The target is a DUF3168 domain-containing protein from the Methanosarcinaceae, possibly represented here by just one domain. Its sequence is: MTSVHGALRNLLLQDSSVADLISDRIYPLRLPLDCQMPAISIHKISNPIDHVTGFATPRYQFSCWSGTYAQVQQLSDAVIECLNRYKGVADGNPIKQIAYLDSHDAIEDGSGIFHIPIDFKIIHMR

The binder is an antibody Fv, with its heavy and light chains each numbered sequentially. It starts as: VH: DVQLQESGPSLVKPSQTLSLTCSVTGDSITRRAWSWIRKFPGNRLEYMGFVFSSGKTEYNPSLKSRISITRDTSKNQYYLDLNSVTTEDTATYYCANAGAYYWGQGTLVTVSA VL: DIVLTQSPATLSVTPGNSVSLSCRASQSVRNYVHWYQQKSHESPRLLIKYSSTLQSGIPSRFSGSGSGTDFTLSINSVETEDFGMYFCQQGNQFPYTFGGGTKLEIK

Folding the sequences together gives this model.
């Protein structure tokens, strides 16, 4: 979708601990039908833009999914380690900071799949 | 209890293709990313590349276009092909998961005329 | 590529003494350094992930520290089974790279 979304996906794929758990199972918005676990879905919750300065601070949610609680916690920890306080240029996108905001445990009703949504604020100059 | 076992020839002639197989038990190869790592004489280790569950690959630039990592999900195996080998490719070749927690026993491949 | 420089190349120690092995990265790798032990004719064995996280089944005399560019593997009271090669590896940026190794040998 956005160049920021692709950059965030690639940061996760280049992290060996994340890639070892999910391989490249990172999807926009929701997981495919019959998706192998564990996996990550990513969506933008909001994108406030300062029209005077021109920078954006979108809030993204990285949802970690697994059939076991232990594995979903391992995955969520790896995602936080990968992204929190990141500064740099990701896929040509200058990112000033990625800041962890919040996370919580959840179980999807009916399926028994464990879910940990993790919220980050992405501060970037565009 | 993921277990990996390398197989293939121990002797390859220069300019030929080095071909190795990794057989995986205890996990489906579609659940993880899987890698090849080699150790040269003199104890230098090189991470050669890995293959994602989608079949997409990441290769060490030092191997340029000589390397190919493929898999056969029906056999739960993945493969290394290294083209145009020279004596400098003599090494012990290991299969491993991408995070390198699980390693095969390694197989020495000698490149010699 | 990120270069990892291990020192010393060889470390001779009397069993019962403590040692520290150094790994220096050419640029920051955050805490994404992993330590491996390899004995003769064996595969590498993961000891420490993320600079300081001791792996299951590894004796508590092993510990790791550091972040950014400077990392240390420490072995408190070396035992005879600890002799062999030790490698650091960075997992921060592909291609993942290994240090040249430190040989730990009996004095």
């Amino acid at each position: 979708m956005t160049s920021v979304h692709g950059a965030l996906r690639n940061l996760l794929l280049q992290d060996s601990s994340v890639a070892d758990l999910i391989s490249d199972r990172i999807y926009p918005l929701r997981l495919p039908l019959d998706c192998q676990m564990p996996a990550i879905s990513i969506h933008k919750i909001s994108n406030p833009i300062d029209h005077v300065t021109g920078f954006a601070t979108p809030r993204y949610q990285f949802s970690c999914w697994s059939g076991t609680y232990a594995q979903v916690q391992q995955l969520s920890d790896a995602v936080i380690e990968c992204l929190n306080r990141y500064k740099g240029v990701a896929d040509g996108n200058p990112i000033k900071q990625i800041a962890y905001l919040d996370s919580h445990d959840a179980i999807e009703d009916g399926s028994g799949i464990f879910h940990i949504p993790i919220d980050f604020k992405i501060i970037h100059m565009r | 209890d993921v277990q990996l076992q390398e197989s293939g020839p121990s002797l390859v002639k220069p300019s030929q293709t080095l071909s190795l197989t990794c057989s995986v038990t205890g996990d489906s190869i579609t659940r993880r990313a899987w890698s090849w790592i080699r150790k040269f004489p003199g104890n230098r280790l090189e991470y050669m590349g890995f293959v994602f569950s989608s079949g997409k690959t990441e290769y060490n630039p030092s191997l340029k276009s000589r390397i190919s990592i493929t898999r056969d999900t029906s056999k739960n195996q993945y493969y290394l092909d290294l083209n145009s080998v020279t004596t400098e490719d003599t090494a012990t070749y290991y299969c491993a998961n991408a995070g390198a927690y699980y390693w095969g026993q390694g197989t020495l491949v000698t490149v010699s005329a | 590529d990120i270069v990892l420089t291990q020192s010393p190349a060889t470390l001779s120690v009397t069993p019962g003494n403590s040692v520290s092995l150094s790994c220096r990265a050419s640029q920051s790798v955050r805490n994404y350094v992993h330590w491996y032990q390899q004995k003769s004719h064996e595969s590498p064995r993961l000891l420490i992930k993320y600079s300081s996280t001791l792996q299951s089944g590894i004796p508590s005399r092993f510990s790791g520290s550091g972040s950014g560019t400077d990392f240390t593997l420490s072995i408190n009271s070396v035992e005879t089974e600890d002799f062999g090669m030790y490698f650091c590896q960075q997992g921060n940026q592909f291609p993942y790279t290994f240090g040249g190794g430190t040989k730990l040998e009996i004095k």

The site combines a polar stretch of helix and loop, from Leu13 to Arg25, with nearby Gln36 and a helix end around Glu81 and Cys82. The heavy chain mainly faces Asp20 through Arg25, while the light chain faces Gln14 through Ser17 and Cys82.

Nothing here is measured in a lab: the structures are predicted, and each effect is judged from the computed interface. Every step is made on the best design so far, the current lead, and compared with it.

We begin with heavy glycine 99 to proline and light tyrosine 32 to phenylalanine. The glycine's backbone hydrogen-bonds to target Asp20, while the tyrosine rests on Asp15 and bonds to it and to the Cys82 backbone. When you put these swaps into the binder, predicted affinity falls sharply, and no reliable pose emerges. Proline has no backbone NH to donate and phenylalanine has no hydroxyl, but the pair does not tell us which loss matters.

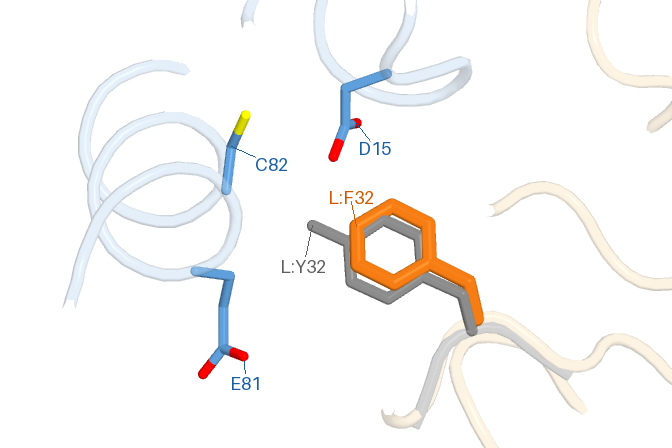
Light tyrosine 32 to phenylalanine, overlaid on the earlier pose near Asp15, Glu81 and Cys82, with the old side chain gray, the new one orange and target residues blue. Only one of the repeated predictions is pictured each time, with dashes for its possible hydrogen bonds; the discussion ignores those that don't recur across predictions.

Next is heavy phenylalanine 52 to methionine. The ring lies against target Ser23 and Asp24. Assessed in the model, the variant underperforms the current lead by a wide margin and cannot be placed with confidence. A flexible chain probably supports this loop less well than a flat, rigid ring.

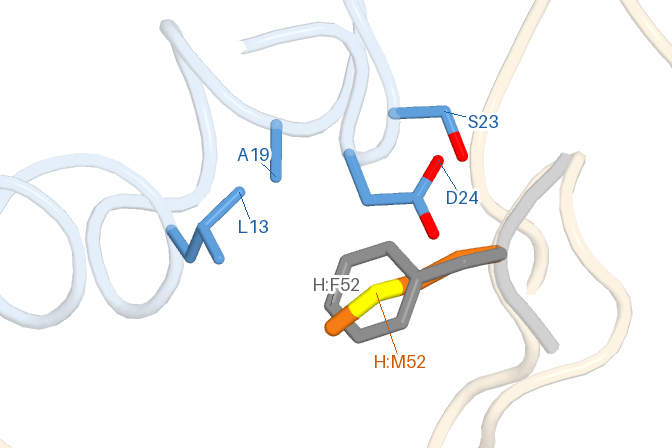
Heavy phenylalanine 52 to methionine, with target Leu13, Ala19, Ser23 and Asp24.

Now take heavy serine 53 to histidine and heavy serine 54 to histidine. Ser53 hydrogen-bonds to target Ser23 and Asp24, and Ser54 to Asp24. Predicted binding under these swaps is severely impaired, and the pose is uncertain. Two bulky rings may not fit where small hydroxyls approach the target closely.

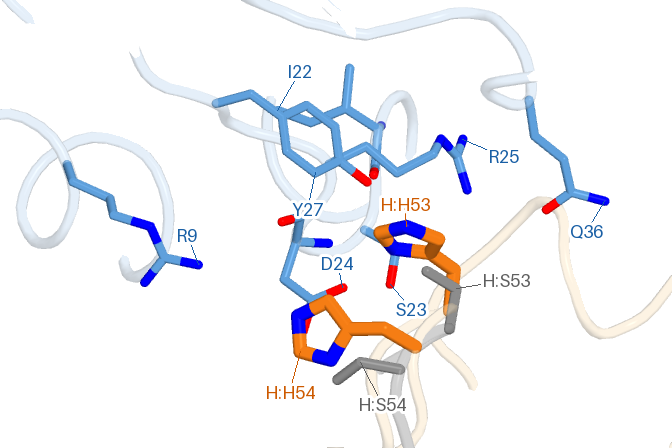
Heavy serines 53 and 54 to histidine, overlaid on the earlier pose near target Ser23, Asp24 and Arg25.

The following step pairs heavy threonine 30 to serine with light arginine 30 to phenylalanine. The threonine bonds to target Gln36 and, through its backbone, to Arg25; the arginine bonds to the Cys82 backbone. The pair is worth a look, because it greatly impairs predicted binding. No dependable pose remains. Serine keeps a hydroxyl whereas phenylalanine cannot donate a side-chain hydrogen bond, so the light swap is the likelier, though unproven, cause.

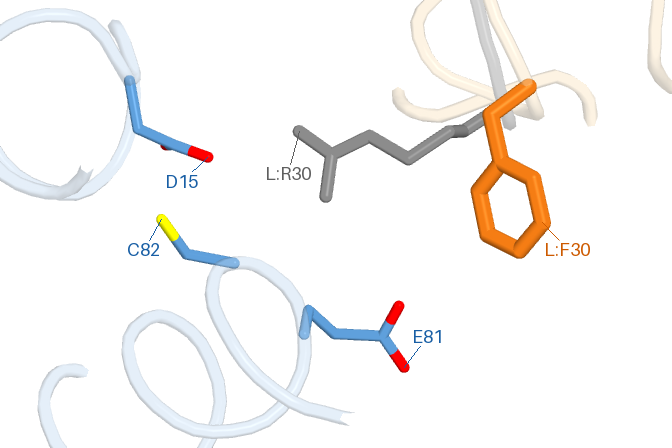
Light arginine 30 to phenylalanine, overlaid on the earlier pose near target Asp15, Glu81 and Cys82.

Consider light arginine 30 to serine with light tyrosine 96 to methionine. The arginine reaches the target's Cys82 backbone, and the tyrosine bonds to the Gln14 backbone and leans on Ser16. With both in the binder, predicted affinity drops steeply and the docking becomes unclear. Serine may be too short, or methionine may be a poor substitute for the ring.

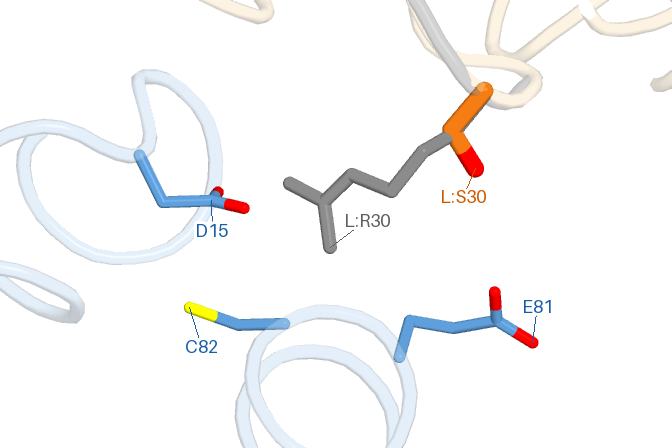
Light arginine 30 to serine, overlaid on the earlier pose near target Asp15, Glu81 and Cys82.

Then come heavy phenylalanine 52 to tyrosine and light arginine 30 to lysine, at the contacts with target Ser23 and Asp24 and with Cys82, respectively. In the prediction, this binder falls far behind the current lead, without a settled pose. Both swaps are conservative, yet an added hydroxyl needs room, and lysine lacks arginine's broad array of donors. Either could be responsible.

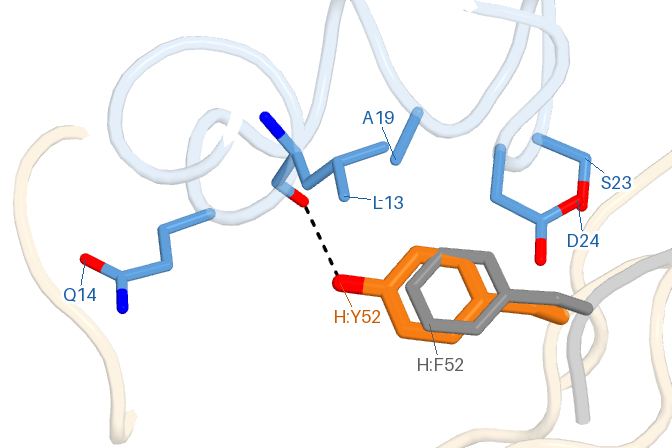
Heavy phenylalanine 52 to tyrosine, with target Leu13, Gln14, Ala19, Ser23 and Asp24.

We turn to heavy serine 54 to aspartate and light glycine 91 to lysine. The serine bonds to target Asp24, and the glycine only grazes Gln14 and Ser16. Modelled binding is badly impaired, with no trustworthy placement. Aspartate would bring a negative charge up to Asp24, and lysine may crowd a space that held no side chain.

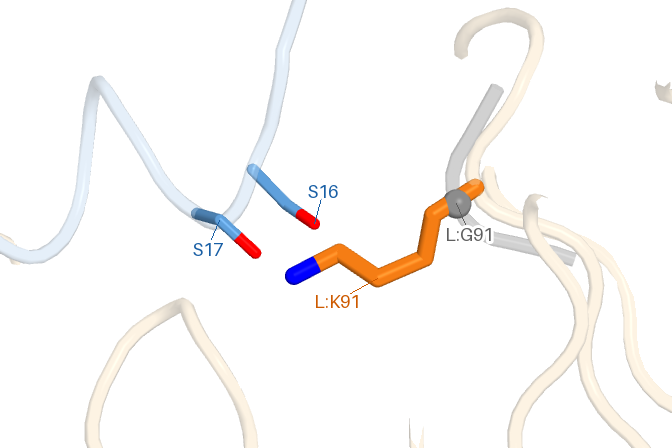
Light glycine 91 to lysine, overlaid on the earlier pose near target Ser16 and Ser17.

Another step combines heavy tyrosine 101 to lysine with light arginine 30 to lysine. The tyrosine sits against target Asp20, and the arginine bonds to the Cys82 backbone. This combination merits attention, because it weakens predicted binding. The pose is again unreliable, so we cannot tell whether lysine reaches Asp20. Losing either the ring or the arginine might explain the result.

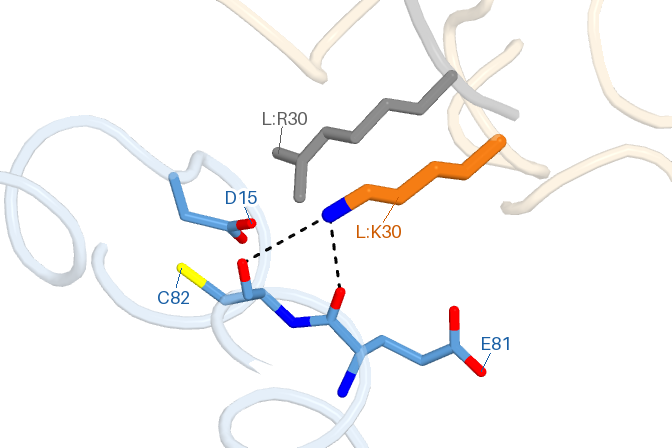
Light arginine 30 to lysine, with target Asp15, Glu81 and Cys82.

Now try light tyrosine 50 to aspartate. The tyrosine both covers and hydrogen-bonds to target Ser17. When you make this swap, predicted affinity falls, and the model finds no convincing arrangement. The ring's packing is presumably missed, and a carboxylate near target Asp15 may add repulsion.

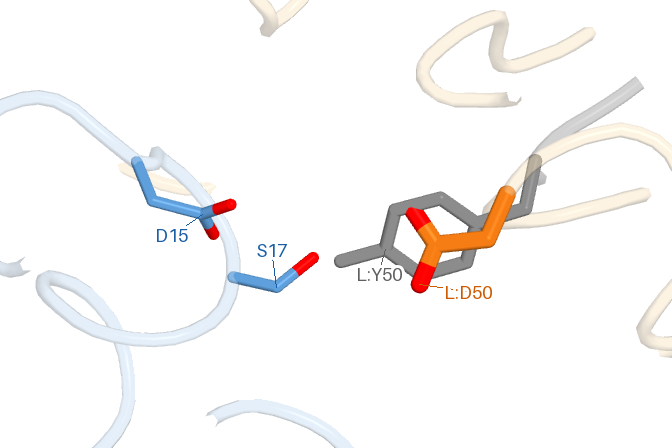
Light tyrosine 50 to aspartate, with target Asp15 and Ser17.

Next we pair light tyrosine 32 to leucine with light tyrosine 96 to phenylalanine. Tyr32 contacts target Asp15 and Cys82, and Tyr96 contacts Gln14 and Ser16. Assessed in the model, this binder far outperforms the current lead, and both swaps are carried forward. Leu32 rests on Glu81, and Phe96 on Gln14 and Ser16. Elsewhere, heavy Ala33 gains a backbone-to-backbone bond with Ala19, heavy Arg31 bonds to the Met37 backbone, and heavy Arg32 packs against Asp20, although light Tyr50 loses its packing on Ser17. The tyrosines' hydrogen bonds are evidently dispensable in this combination. The smaller side chains may let the whole Fv settle better, but neither swap can take the credit alone.

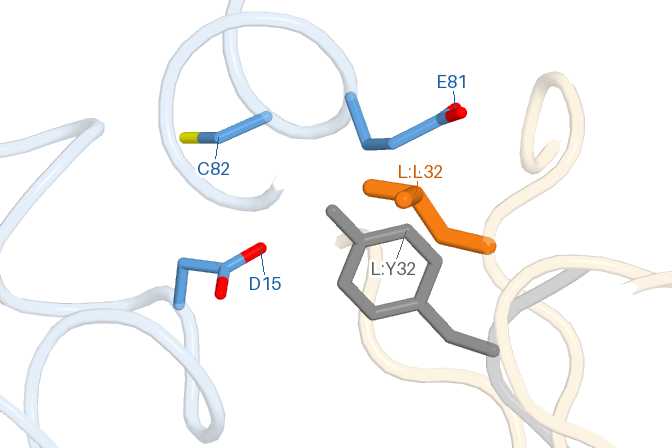
Light tyrosine 32 to leucine, with target Asp15, Glu81 and Cys82.

The next swap is heavy glycine 99 to serine. In the current lead, this glycine only brushes target Ser16 and Asp20. Predicted binding is improved, and the serine stays. It packs against Asp20 and hydrogen-bonds to it, while heavy Glu58 picks up contacts with Gln14. Serine probably suits this spot because it offers the carboxylate a small donor and, unlike proline, keeps the backbone NH.

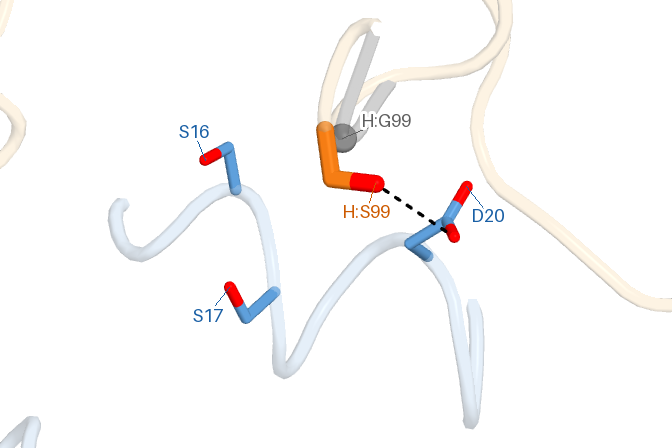
Heavy glycine 99 to serine, with target Ser16, Ser17 and Asp20.

Consider heavy glutamate 58 to leucine with heavy alanine 100 to glycine. The glutamate bonds to and lies against target Gln14, while the alanine has no consistent target contact. The pair is worth a look, because it improves predicted binding, and both swaps join the current lead. Leu58 keeps the packing without the hydrogen bond, and Gly100 makes no steady contact either. New bonds link heavy Arg32 to Ser23 and light Lys49 to Ser16, and heavy Ala98 settles on Ala19. Removing a negative charge near an acidic site may help, as may a more flexible loop; the effects are not separated.

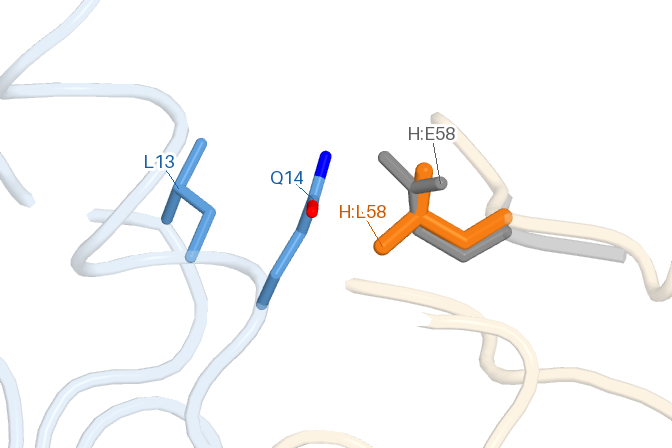
Heavy glutamate 58 to leucine, with target Leu13 and Gln14.

Now take heavy serine 53 to alanine and light leucine 32 to glutamate. The serine bonds to target Ser23 and Asp24, and the leucine by now only skims Asp15 and Glu81. Put these into the binder and predicted affinity falls. Ala53 retains just the backbone bond to Ser23, and Glu32 sits near the similarly charged Asp15. Lost hydroxyl bonds and repulsion are both plausible costs.

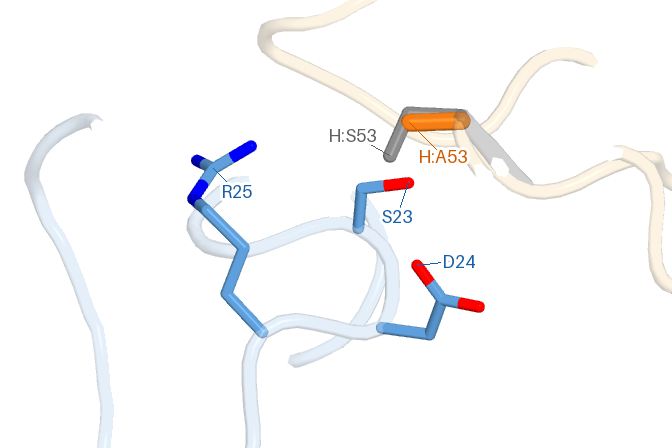
Heavy serine 53 to alanine, with target Ser23, Asp24 and Arg25.

We return to the light chain for arginine 30 to histidine. The arginine now bonds to the backbones of target Cys82 and Asn84 and lies along Arg85 and Tyr86. As modelled, the variant greatly underperforms the current lead. Histidine makes only glancing contact with Arg85. This isolated swap suggests that arginine's length and multiple donors are needed together, consistent with every earlier replacement here.

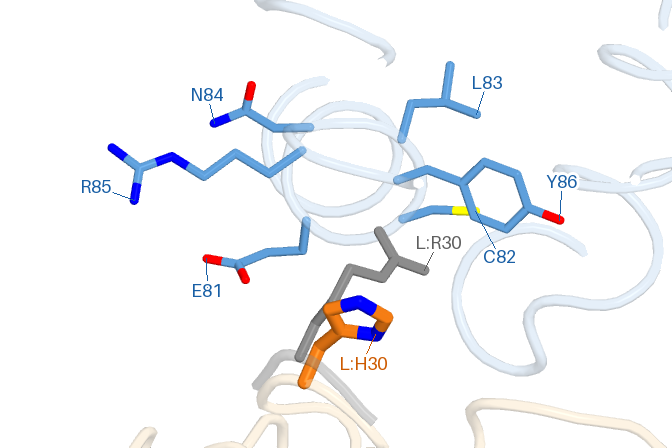
Light arginine 30 to histidine, with target Glu81 through Tyr86.

Then try light tyrosine 50 to lysine. In the current lead, the tyrosine bonds to target Asp15 and Ser17 and packs against Ser17 and Glu81. Predicted binding is impaired, so the tyrosine stays. Lysine forms salt bridges with Asp15 and Glu81 and still packs on Glu81, but the Ser17 contacts disappear. So do heavy Ser53's side-chain bonds to Ser23 and Asp24, and light Arg30's bond to Asn84. Since both charges fare worse here, the ring probably helps position the Fv in a way salt bridges cannot replace.

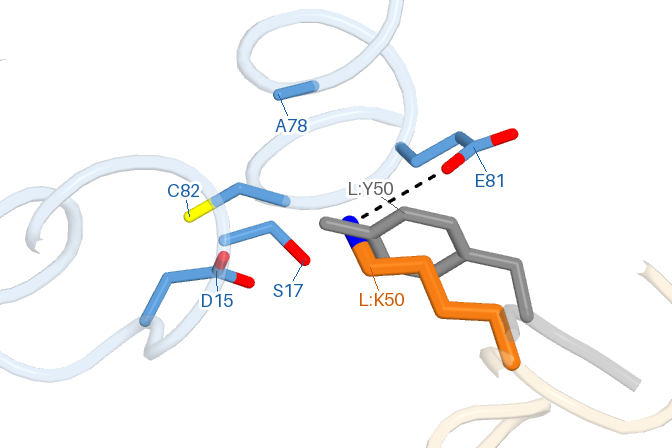
Light tyrosine 50 to lysine, with target Asp15, Ser17, Ala78, Glu81 and Cys82.

The best design overall carries heavy Leu58, Ser99 and Gly100 with light Leu32 and Phe96. It has a confidently modelled interface and is predicted to bind far better than the start. Its sequences are: VH: DVQLQESGPSLVKPSQTLSLTCSVTGDSITRRAWSWIRKFPGNRLEYMGFVFSSGKTLYNPSLKSRISITRDTSKNQYYLDLNSVTTEDTATYYCANASGYYWGQGTLVTVSA VL: DIVLTQSPATLSVTPGNSVSLSCRASQSVRNLVHWYQQKSHESPRLLIKYSSTLQSGIPSRFSGSGSGTDFTLSINSVETEDFGMYFCQQGNQFPFTFGGGTKLEIK

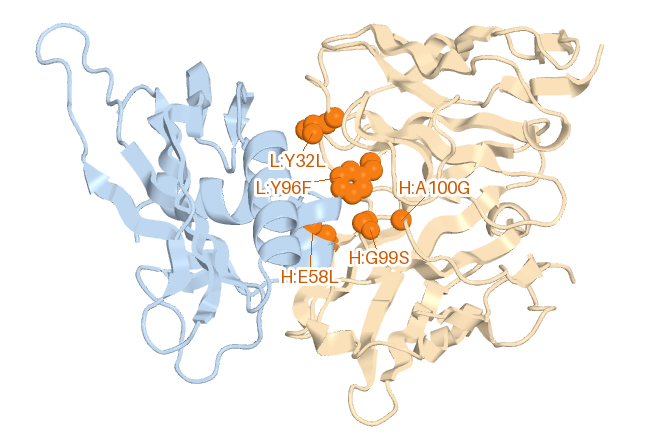
The final complex, with the target pale blue, the binder pale orange and side chains that differ from the start as orange spheres.

For this target, the predictions favor surrounding Asp20 with hydrogen-bond donors: heavy Arg32 for a salt bridge, Asn97, Ser99 and the backbone of Ala98. At target Ser23 and Asp24, they favor small hydroxyls at heavy 53 and 54 beside a phenylalanine at heavy 52, with heavy Thr30 and Arg31 holding Arg25. Target Gln14 and Ser16 suit nonpolar packing from heavy Leu58 and light Phe96, and leucine serves at light 32, though each of these arrives with another swap. The clearest preferences, backed by single swaps, are serine at heavy 99, phenylalanine at heavy 52, tyrosine at light 50 and arginine at light 30, which reaches the backbone of Cys82 and Asn84.

The predictions argue against trading those rings or that arginine for other side chains, even when salt bridges are gained. More tentatively, they discourage acidic residues facing target Asp15 or Asp24, bulk at heavy 53 and 54 or light 91, and proline at heavy 99.